# A nanobody against an ANTAR domain-containing protein

The starting design is a nanobody that sits against an ANTAR domain-containing protein from Hyphomicrobiales, mainly through its CDR2 and CDR3 loops. Every structure and binding effect described here is computed rather than measured.

Target sequence: MSRNLLQNFRGARALIIASGEGGIDTLESVLGKLGLVVARADVPEAGRHLDLALVEERADLLFIDGDLDSVLPCDLGAARTPPVPVIGLVGIEAPGRLKALMNQGATAFLRKPVYAGAVYTTLFLGVNQYLLRKEMASELNAQQDRRRRRKAVIKTILLLMEEHHVDDDEAYVMLRRDSMRRRQSLEDYCEDYISGRSKLTASSPEAEPRTAARR

Starting design: QVQLQESGGGLVQPGGSLRLSCAASGDTSRISKVGWYRQAPGHQRELVAVKKNFGPAKYTESVKGRFTISRDNARKMVYLQMNSLKPEDTAVYYCNAESSSDDGDLNDTENYWGQGTQVTVSS

This is the structural model for those sequences.
């Protein structure tokens, strides 16, 4: 589902990593007029990468010159996003650099020499595409967590059936009673049980013989 | 240079809801991060929620799914919606804002705090 698009970037912190010519002063000036706080960083020495934790703490987005050697760690993984939006700066004769920047997580590109008229639209695209990717990744993780939590409930019921010689209906009743007593969701209680952090509260009914059946 | 004023605290029963507000004034144009912290008697101040200019908010584990931080830049307001409140949430809640310097040094930041608003969750 499409979300509201971010249109106003005032107060956002932009970090520019570029060397050489290409209108970087123009980029800095236009970003400043849009209300961003702009800094230039030294190009890392060959073989070194940006500290991604520091970038996430101190910046809201990156502009990275595609003419440089890889600045981000090369192993971001296909399913991962960088910690902030990345916009690539590319020269006119560098089509292979577009691929490299995309592999580093860039979501938009700004052609060098930087032209003032292109800055806002590139910023708009790059940031909003990043936010969409981030939202999609978060939803996938949430679905995986729901599946894992469902497995924990099933495993706990099986453990209770085996440990207390009860059927699944009775194990579930025992489980719900104890989770409600502790004011935990069923899933949280089961995860704690499997990890050894919780034990079933003593109860008289689960002490009955295995063959006792009532209608 | 940035002044923060919290409101919206009070007494509420377990399971209830409150919405905290934080009004920012002064030079707010460089605020890069906003957050809510809380401090119970005899405890250290702890993070509750934090939000940068864009990207997902981050929450301490004990409040995930119950609390929501939001920001209205036009009104210069920061909010904390607190649902399904528990007695453990009883604390003084503080608004925080981090502001960047205007000289381009992203490591040079200022932190601003409000005076706090009391939230009490009891039957």
């Amino acid at each position: 589902m499409s979300r509201n698009l971010l249109q106003n970037f005032r107060g956002a912190r932009a970090l520019i990593i570029a060397s050489g010519e290409g209108g970087i002063d123009t980029l800095e000036s236009v970003l400043g007029k849009l209300g961003l706080v702009v800094a230039r960083a030294d190009v890392p020495e060959a073989g070194r990468h940006l500290d991604l934790a520091l970038v996430e703490e101190r910046a809201d987005l990156l502009f990275i010159d595609g003419d440089l050697d890889s600045v981000l760690p090369c192993d971001l993984g296909a399913a991962r996003t960088p910690p902030v939006p990345v916009i690539g700066l590319v020269g006119i004769e560098a089509p292979g650099r577009l691929k490299a920047l995309m592999n580093q997580g860039a979501t938009a590109f700004l052609r060098k020499p930087v032209y003032a008229g292109a800055v806002y639209t590139t910023l708009f695209l790059g940031v909003n595409q990043y936010l969409l990717r981030k939202e999609m990744a978060s939803e996938l993780n949430a679905q995986q967590d729901r599946r894992r939590r469902r497995k924990a409930v099933i495993k706990t019921i099986l453990l209770l059936m085996e440990e207390h010689h009860v059927d699944d209906d009775e194990a579930y009743v025992m489980l719900r009673r104890d989770s409600m007593r502790r004011r935990q969701s069923l899933e949280d209680y089961c995860e704690d049980y499997i990890s050894g952090r919780s034990k079933l509260t003593a109860s008289s009914p689960e002490a009955e013989p295995r063959t006792a059946a009532r209608r | 240079q940035v002044q923060l004023q919290e409101s919206g605290g009070g007494l509420v029963q377990p399971g209830g809801s409150l919405r905290l507000s934080c009004a920012a004034s002064g030079d707010t144009s460089r605020i890069s991060k906003v957050g809510w912290y809380r401090q119970a008697p005899g405890h250290q101040r702890e993070l509750v929620a934090v939000k940068k200019n864009f990207g997902p908010a981050k929450y301490t584990e004990s409040v995930k799914g119950r609390f929501t931080i939001s920001r209205d830049n036009a009104r210069k307001m920061v909010y904390l919606q607190m649902n399904s409140l528990k007695p453990e949430d009883t604390a003084v809640y503080y608004c925080n804002a981090e502001s960047s310097s205007d000289d381009g040094d992203l490591n040079d930041t200022e932190n601003y705090w409000g005076q706090g608003t009391q939230v009490t969750v009891s039957s």

Numbering runs sequentially along each chain, not by an antibody scheme. Residues belong to the binder unless identified as the target's.

In CDR2, Phe54 occupies a largely hydrophobic patch formed by target Leu6, Phe9, Ala12, Asp60, Leu61, Pro85 and Val127. Asn53 hydrogen-bonds to target Asp60, and Lys58 forms a salt bridge with target Glu56. In CDR3, Leu106 lies across target Arg13, Leu15, Ala39, Arg58 and Ala59. Target Arg13 also meets Ser32 of CDR1 and pairs with Glu98. Each variant is compared with its parent, the best design so far.

## Around target Arg13 and the hydrophobic patch

For Lys52His with Gly104Arg, we'd expect binding on par with the parent's. Lys52 hydrogen-bonds to the backbone of target Glu56 and Ala59, but lies near the like charge of target Arg13. In the variant's different pose, His52 rests against target Gly11 and Arg104 finds no lasting partner. Reduced repulsion may offset the lost bonds. The parent stays.

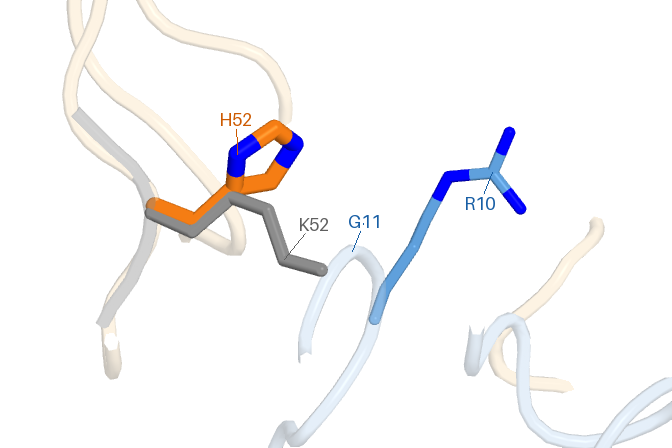
Lys52His near target Arg10 and Gly11, with the old binder overlaid on the new pose (old side chain gray, new orange, target residues blue). In every panel, a dashed line is a polar contact in that particular model; only those that persist from model to model count as bonds in the text.

With Ile31Phe, Ser32Leu and Phe54Met installed, the binder is predicted to be far inferior. Two CDR1 side chains grow beside target Gly11 and Arg13, while a flexible chain replaces the ring in the hydrophobic patch. The variant cannot be placed reliably, so crowding is only a possible cause.

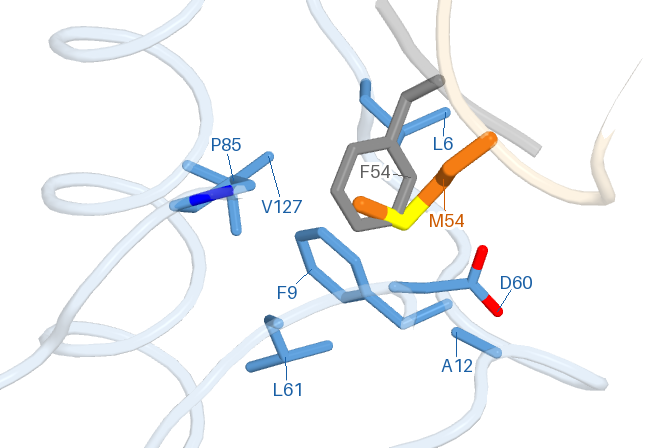
Phe54Met among target Leu6, Phe9, Leu61, Pro85 and Val127.

The computed call for Leu106Asp with Thr109Glu is a loss. No dependable pose emerges. In the parent, Thr109 has no stable contact, whereas Leu106 covers target Leu15 and Ala39. Burying a carboxylate there would plausibly cost hydration, despite the nearby arginines, though the two edits are not separated.

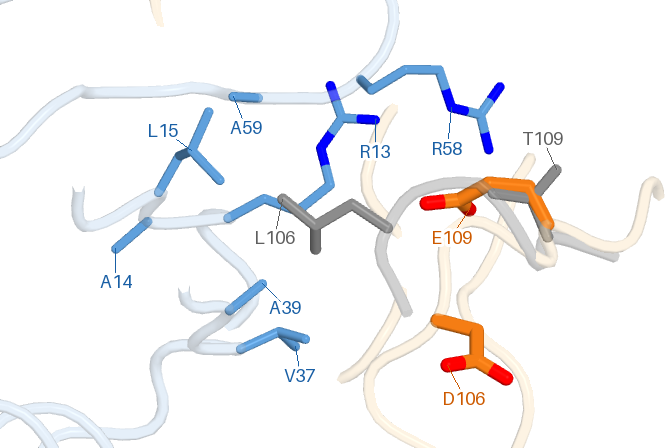
Leu106Asp and Thr109Glu overlaid on the parent's pose, with target Arg13, Leu15, Ala39 and Arg58.

The variant carrying Phe54Leu, Glu98Arg and Leu106Ile is modelled as affinity-reducing. Its placement is uncertain. Reversing the charge at 98 would turn a salt bridge with target Arg13 into repulsion, a reasonable suspect, but two hydrophobic contacts change at the same time.

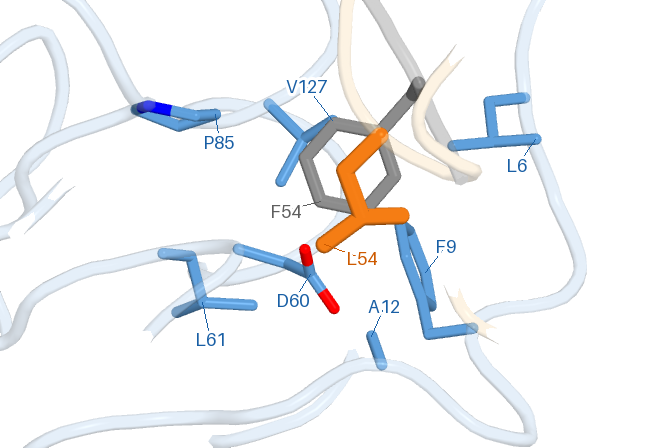
Phe54Leu with target Leu6, Phe9, Ala12, Leu61 and Val127.

## The rim and the surface near target Arg58

Arg30Tyr with Asn107Tyr is predicted to be unfavorable for binding. The original residues only graze target Val37 and Arg58, respectively. Aromatic rings may fit poorly at this rim, but with the variant's pose unresolved, the contacts do not explain the loss.

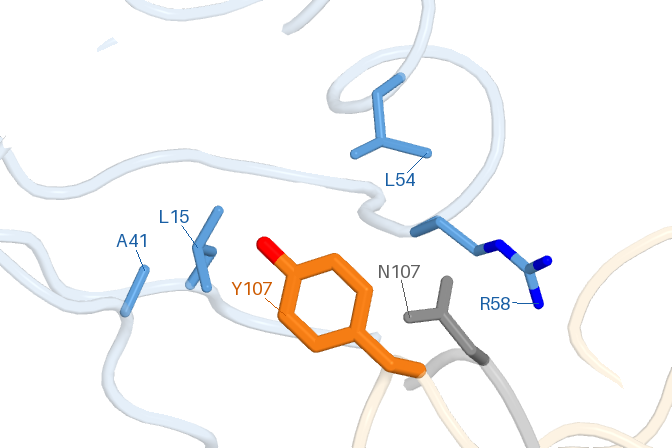
Asn107Tyr with the target's Leu15, Ala41, Leu54 and Arg58.

For Ser32Asp, Lys52Arg and Gly104Ser together, we'd expect much weaker binding than the parent's. An aspartate beside target Arg13 looks attractive on paper, yet no trustworthy arrangement results. Charge pairing needs suitable geometry, and the bulkier arginine may also fail to reproduce lysine's hydrogen bonds to the target backbone.

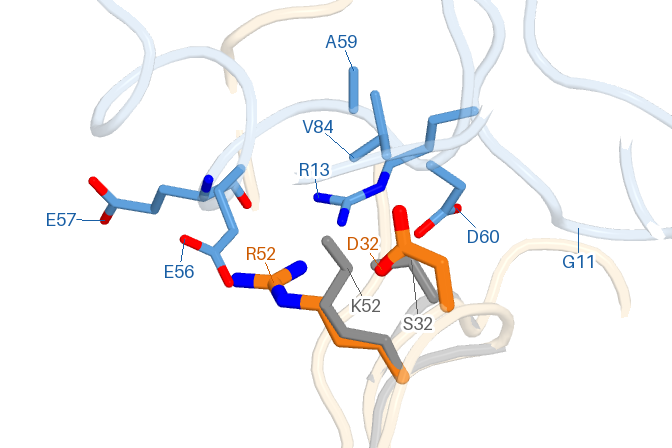
Lys52Arg and Ser32Asp superposed on the parent's pose, with target Arg13, Glu56, Ala59 and Asp60.

With Gly55Ala and Leu106Ile installed, the model predicts a superior binder. Ile106 keeps contact with target Arg13, Ala39, Arg58 and Ala59 but leaves Leu15, and Ala55 gives up glycine's faint touch on target Leu131. Elsewhere, Lys52 gains a salt bridge with target Asp60, and Asn53 settles against that aspartate while losing its bond to the backbone of target Gly11.

Alanine restricts a backbone more than glycine does, so the benefit may come indirectly through loop shape, although neither edit is tested alone. Both are carried forward.

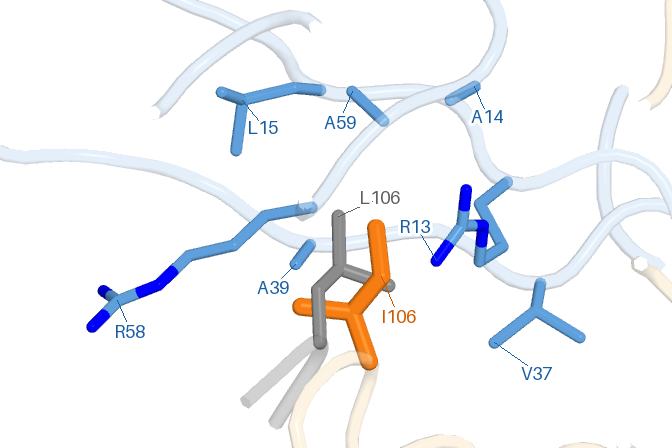
Leu106Ile with target Arg13, Leu15, Ala39, Arg58 and Ala59.

## CDR1 and CDR2 beside target Gly11

The predicted call for Ser29Val, Arg30Asn and Asn53His is a loss against the new parent. Position 29 loses its backbone hydrogen bond with target Gly11, and Asn30 only skims target Val37. His53 lies against target Gly11, Ala12 and Asp60 without asparagine's hydrogen bond to that aspartate. Its packing apparently does not repay what the variant gives up.

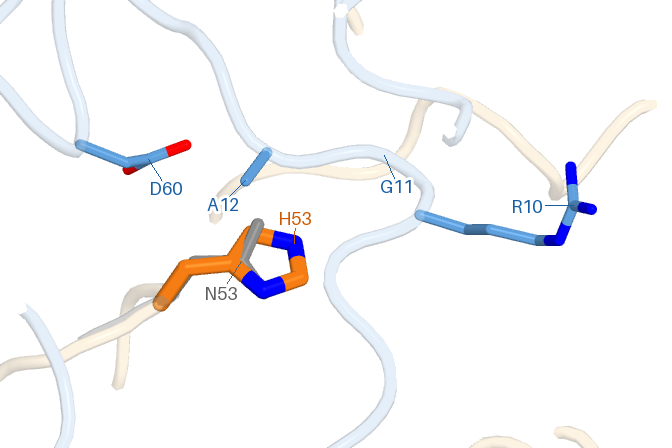
Asn53His beside target Arg10, Gly11, Ala12 and Asp60.

Ser32Asn with Phe54Leu is modelled as strongly affinity-reducing. The edits alter the contact with target Arg13 and the hydrophobic patch at once. Without a reliable structure, we cannot tell whether one edit or the combination is responsible.

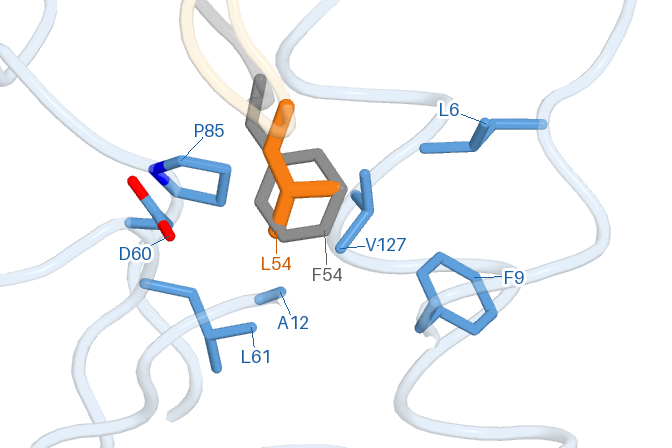
Phe54Leu amid target Phe9, Ala12, Asp60, Pro85 and Val127.

Ile31Asp with Phe54Tyr is expected to be highly unfavorable. Ile31 makes only glancing contact with target Gly11, but might support CDR1 from within. Tyrosine brings a hydroxyl to a mostly nonpolar site, where it could lack a partner. Both explanations are tentative, since the variant has no well-defined pose.

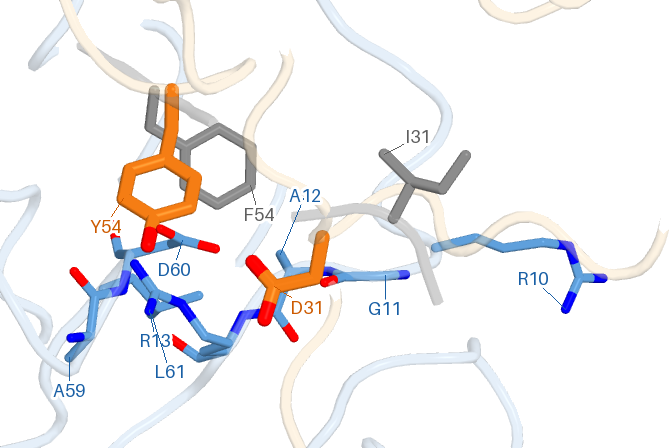
Phe54Tyr and Ile31Asp overlaid on the parent's pose, with target Gly11, Ala12, Asp60 and Leu61.

For Ser29Thr, Ser32Glu and Gly104Tyr, we'd expect far weaker binding. The binder's position is again uncertain, and again an acid near target Arg13 fails to rescue a variant. Gly104 brushes target Val37 and Val38 in the parent, so tyrosine might crowd that strand or distort CDR3.

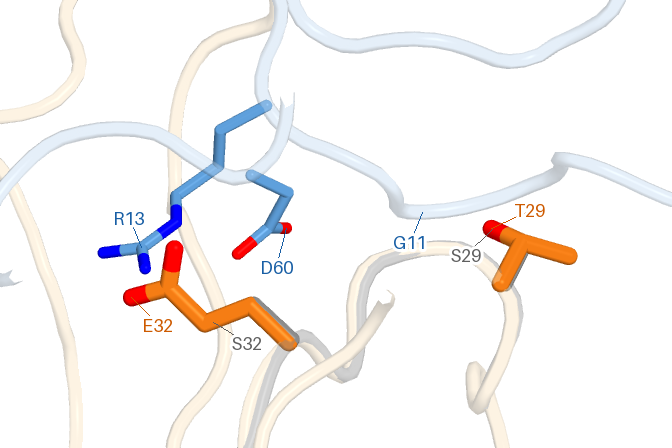
Ser29Thr and Ser32Glu superposed on the parent's pose, with target Gly11, Arg13 and Asp60.

## CDR3 and the target helix at Lys134

With Pro56Leu, Asp103Ala and Asn107Asp installed, the binder is predicted to be superior. Leu56 keeps proline's contact with target Lys134 and also reaches Glu135. Ala103 lightly meets target Val37 and Val38, where aspartate has no steady contact. Asp107 turns a marginal approach to target Arg58 into a salt bridge. Added packing and charge pairing could both contribute, and all three edits enter the parent.

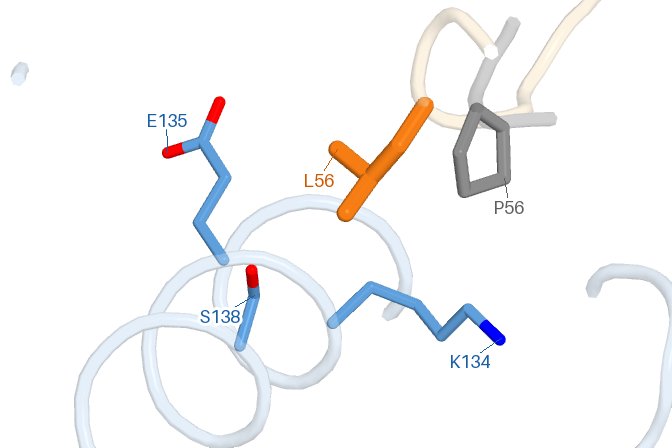
Pro56Leu beside target Lys134, Glu135 and Ser138.

The computed call for Ser29Lys, Ala103Val and Gly104Ala is a large loss. The pose shifts, and position 29 loses its backbone bond with target Gly11. Val103 makes no lasting contact, and Ala104 only grazes target Arg58. Unedited residues suffer too: Ser100 leaves target Val37, and Ile106 leaves target Arg13 and Ala39. Edits at the periphery thus seem able to dislodge central contacts.

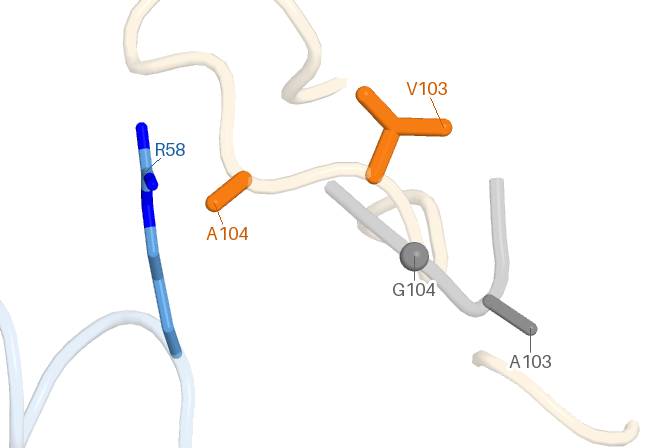
Ala103Val and Gly104Ala with target Arg58, the old binder overlaid on the new pose.

## From target Asp60 to the strand at Val37

Asn53Val with Phe54Leu is modelled as affinity-enhancing. Val53 still rests against target Ala12 and Asp60, although it cannot make asparagine's side-chain hydrogen bond. Leu54 retains target Phe9, Ala12, Asp60, Pro85 and Val127 but loses Leu6 and Leu61. The contacts alone do not explain the gain.

Phe54Leu also appears in two earlier losing variants, so its company evidently matters. Perhaps the branched valine holds the loop in a shape that suits leucine. Both edits are kept.

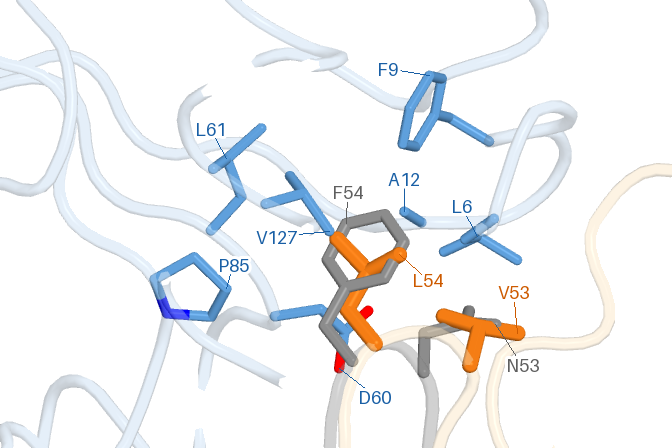
Phe54Leu and Asn53Val with target Phe9, Ala12, Asp60, Pro85 and Val127.

Ser32Asn with Ser100Ala is predicted to be neutral for binding. Asn32 and Ala100 preserve the serines' contacts with target Arg13 and Val37, respectively, and Leu54 picks up target Leu61. Asn32 and Leu54 coexist here despite their earlier poor showing, which suggests that tolerance depends on the surrounding sequence. The parent is unchanged.

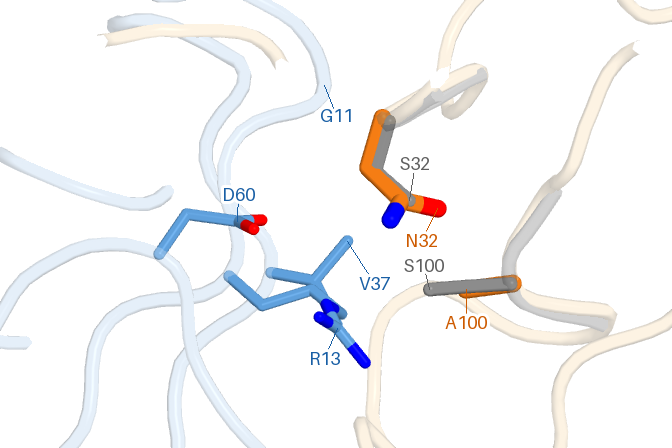
Ser32Asn and Ser100Ala with target Gly11, Arg13, Val37 and Asp60.

For Arg30Trp with Gly104Phe, we'd expect much weaker binding. In the parent, Arg30 leans on target Val37, and Gly104 just reaches target Val37 and Val38. Two large rings might overcrowd this strand, though there is no dependable pose to confirm it.

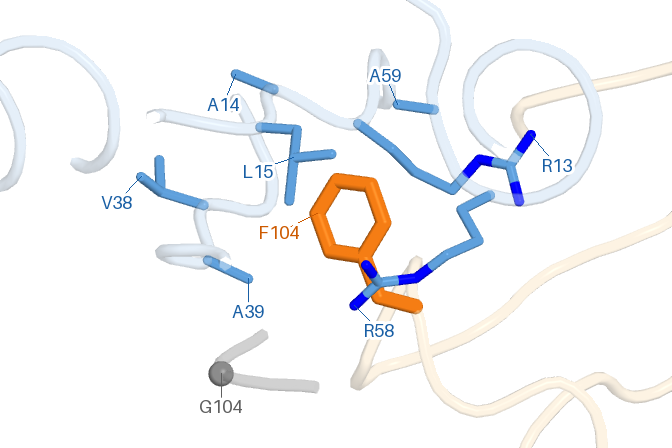
Gly104Phe overlaid on the parent's pose, with target Arg13, Leu15, Val38, Ala39 and Arg58.

## The whole interface

The best design carries Asn53Val, Phe54Leu, Gly55Ala, Pro56Leu, Asp103Ala, Leu106Ile and Asn107Asp. It is predicted to bind far better than the start, and its interface is modelled with confidence.

Final design: QVQLQESGGGLVQPGGSLRLSCAASGDTSRISKVGWYRQAPGHQRELVAVKKVLALAKYTESVKGRFTISRDNARKMVYLQMNSLKPEDTAVYYCNAESSSDAGDIDDTENYWGQGTQVTVSS

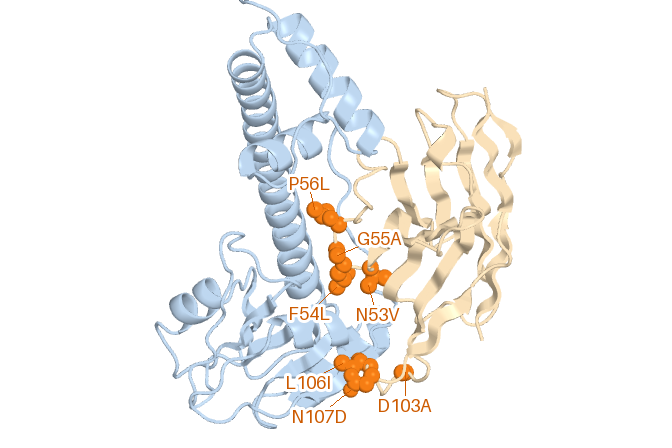
The final complex, with the target pale blue, the binder pale orange and side chains that differ from the start as orange spheres.

The predictions favor two nonpolar anchors. One is Leu54, accompanied by Val53, at the patch around target Phe9, Ala12, Pro85 and Val127. The other is Ile106, which in this design meets target Arg13, Leu15, Val37, Ala39 and Arg58. Leu56 extends the packing to target Lys134 and Glu135.

Around these anchors, the favored design pairs charges: Lys52 with target Asp60, Lys58 with target Glu56, and Asp107 with target Arg58. Compact side chains suit positions 32 and 100, facing target Arg13 and Val37.

Because edits always come in groups, the cautions are provisional. The predictions disfavor variants with aromatic rings at 30 or 104, an acid or leucine at 32, methionine or tyrosine at 54, arginine at 98, or aspartate at 106. They favor keeping Ser29, Arg30, Ile31 and Gly104, whose modest contacts may understate their role in shaping the loops.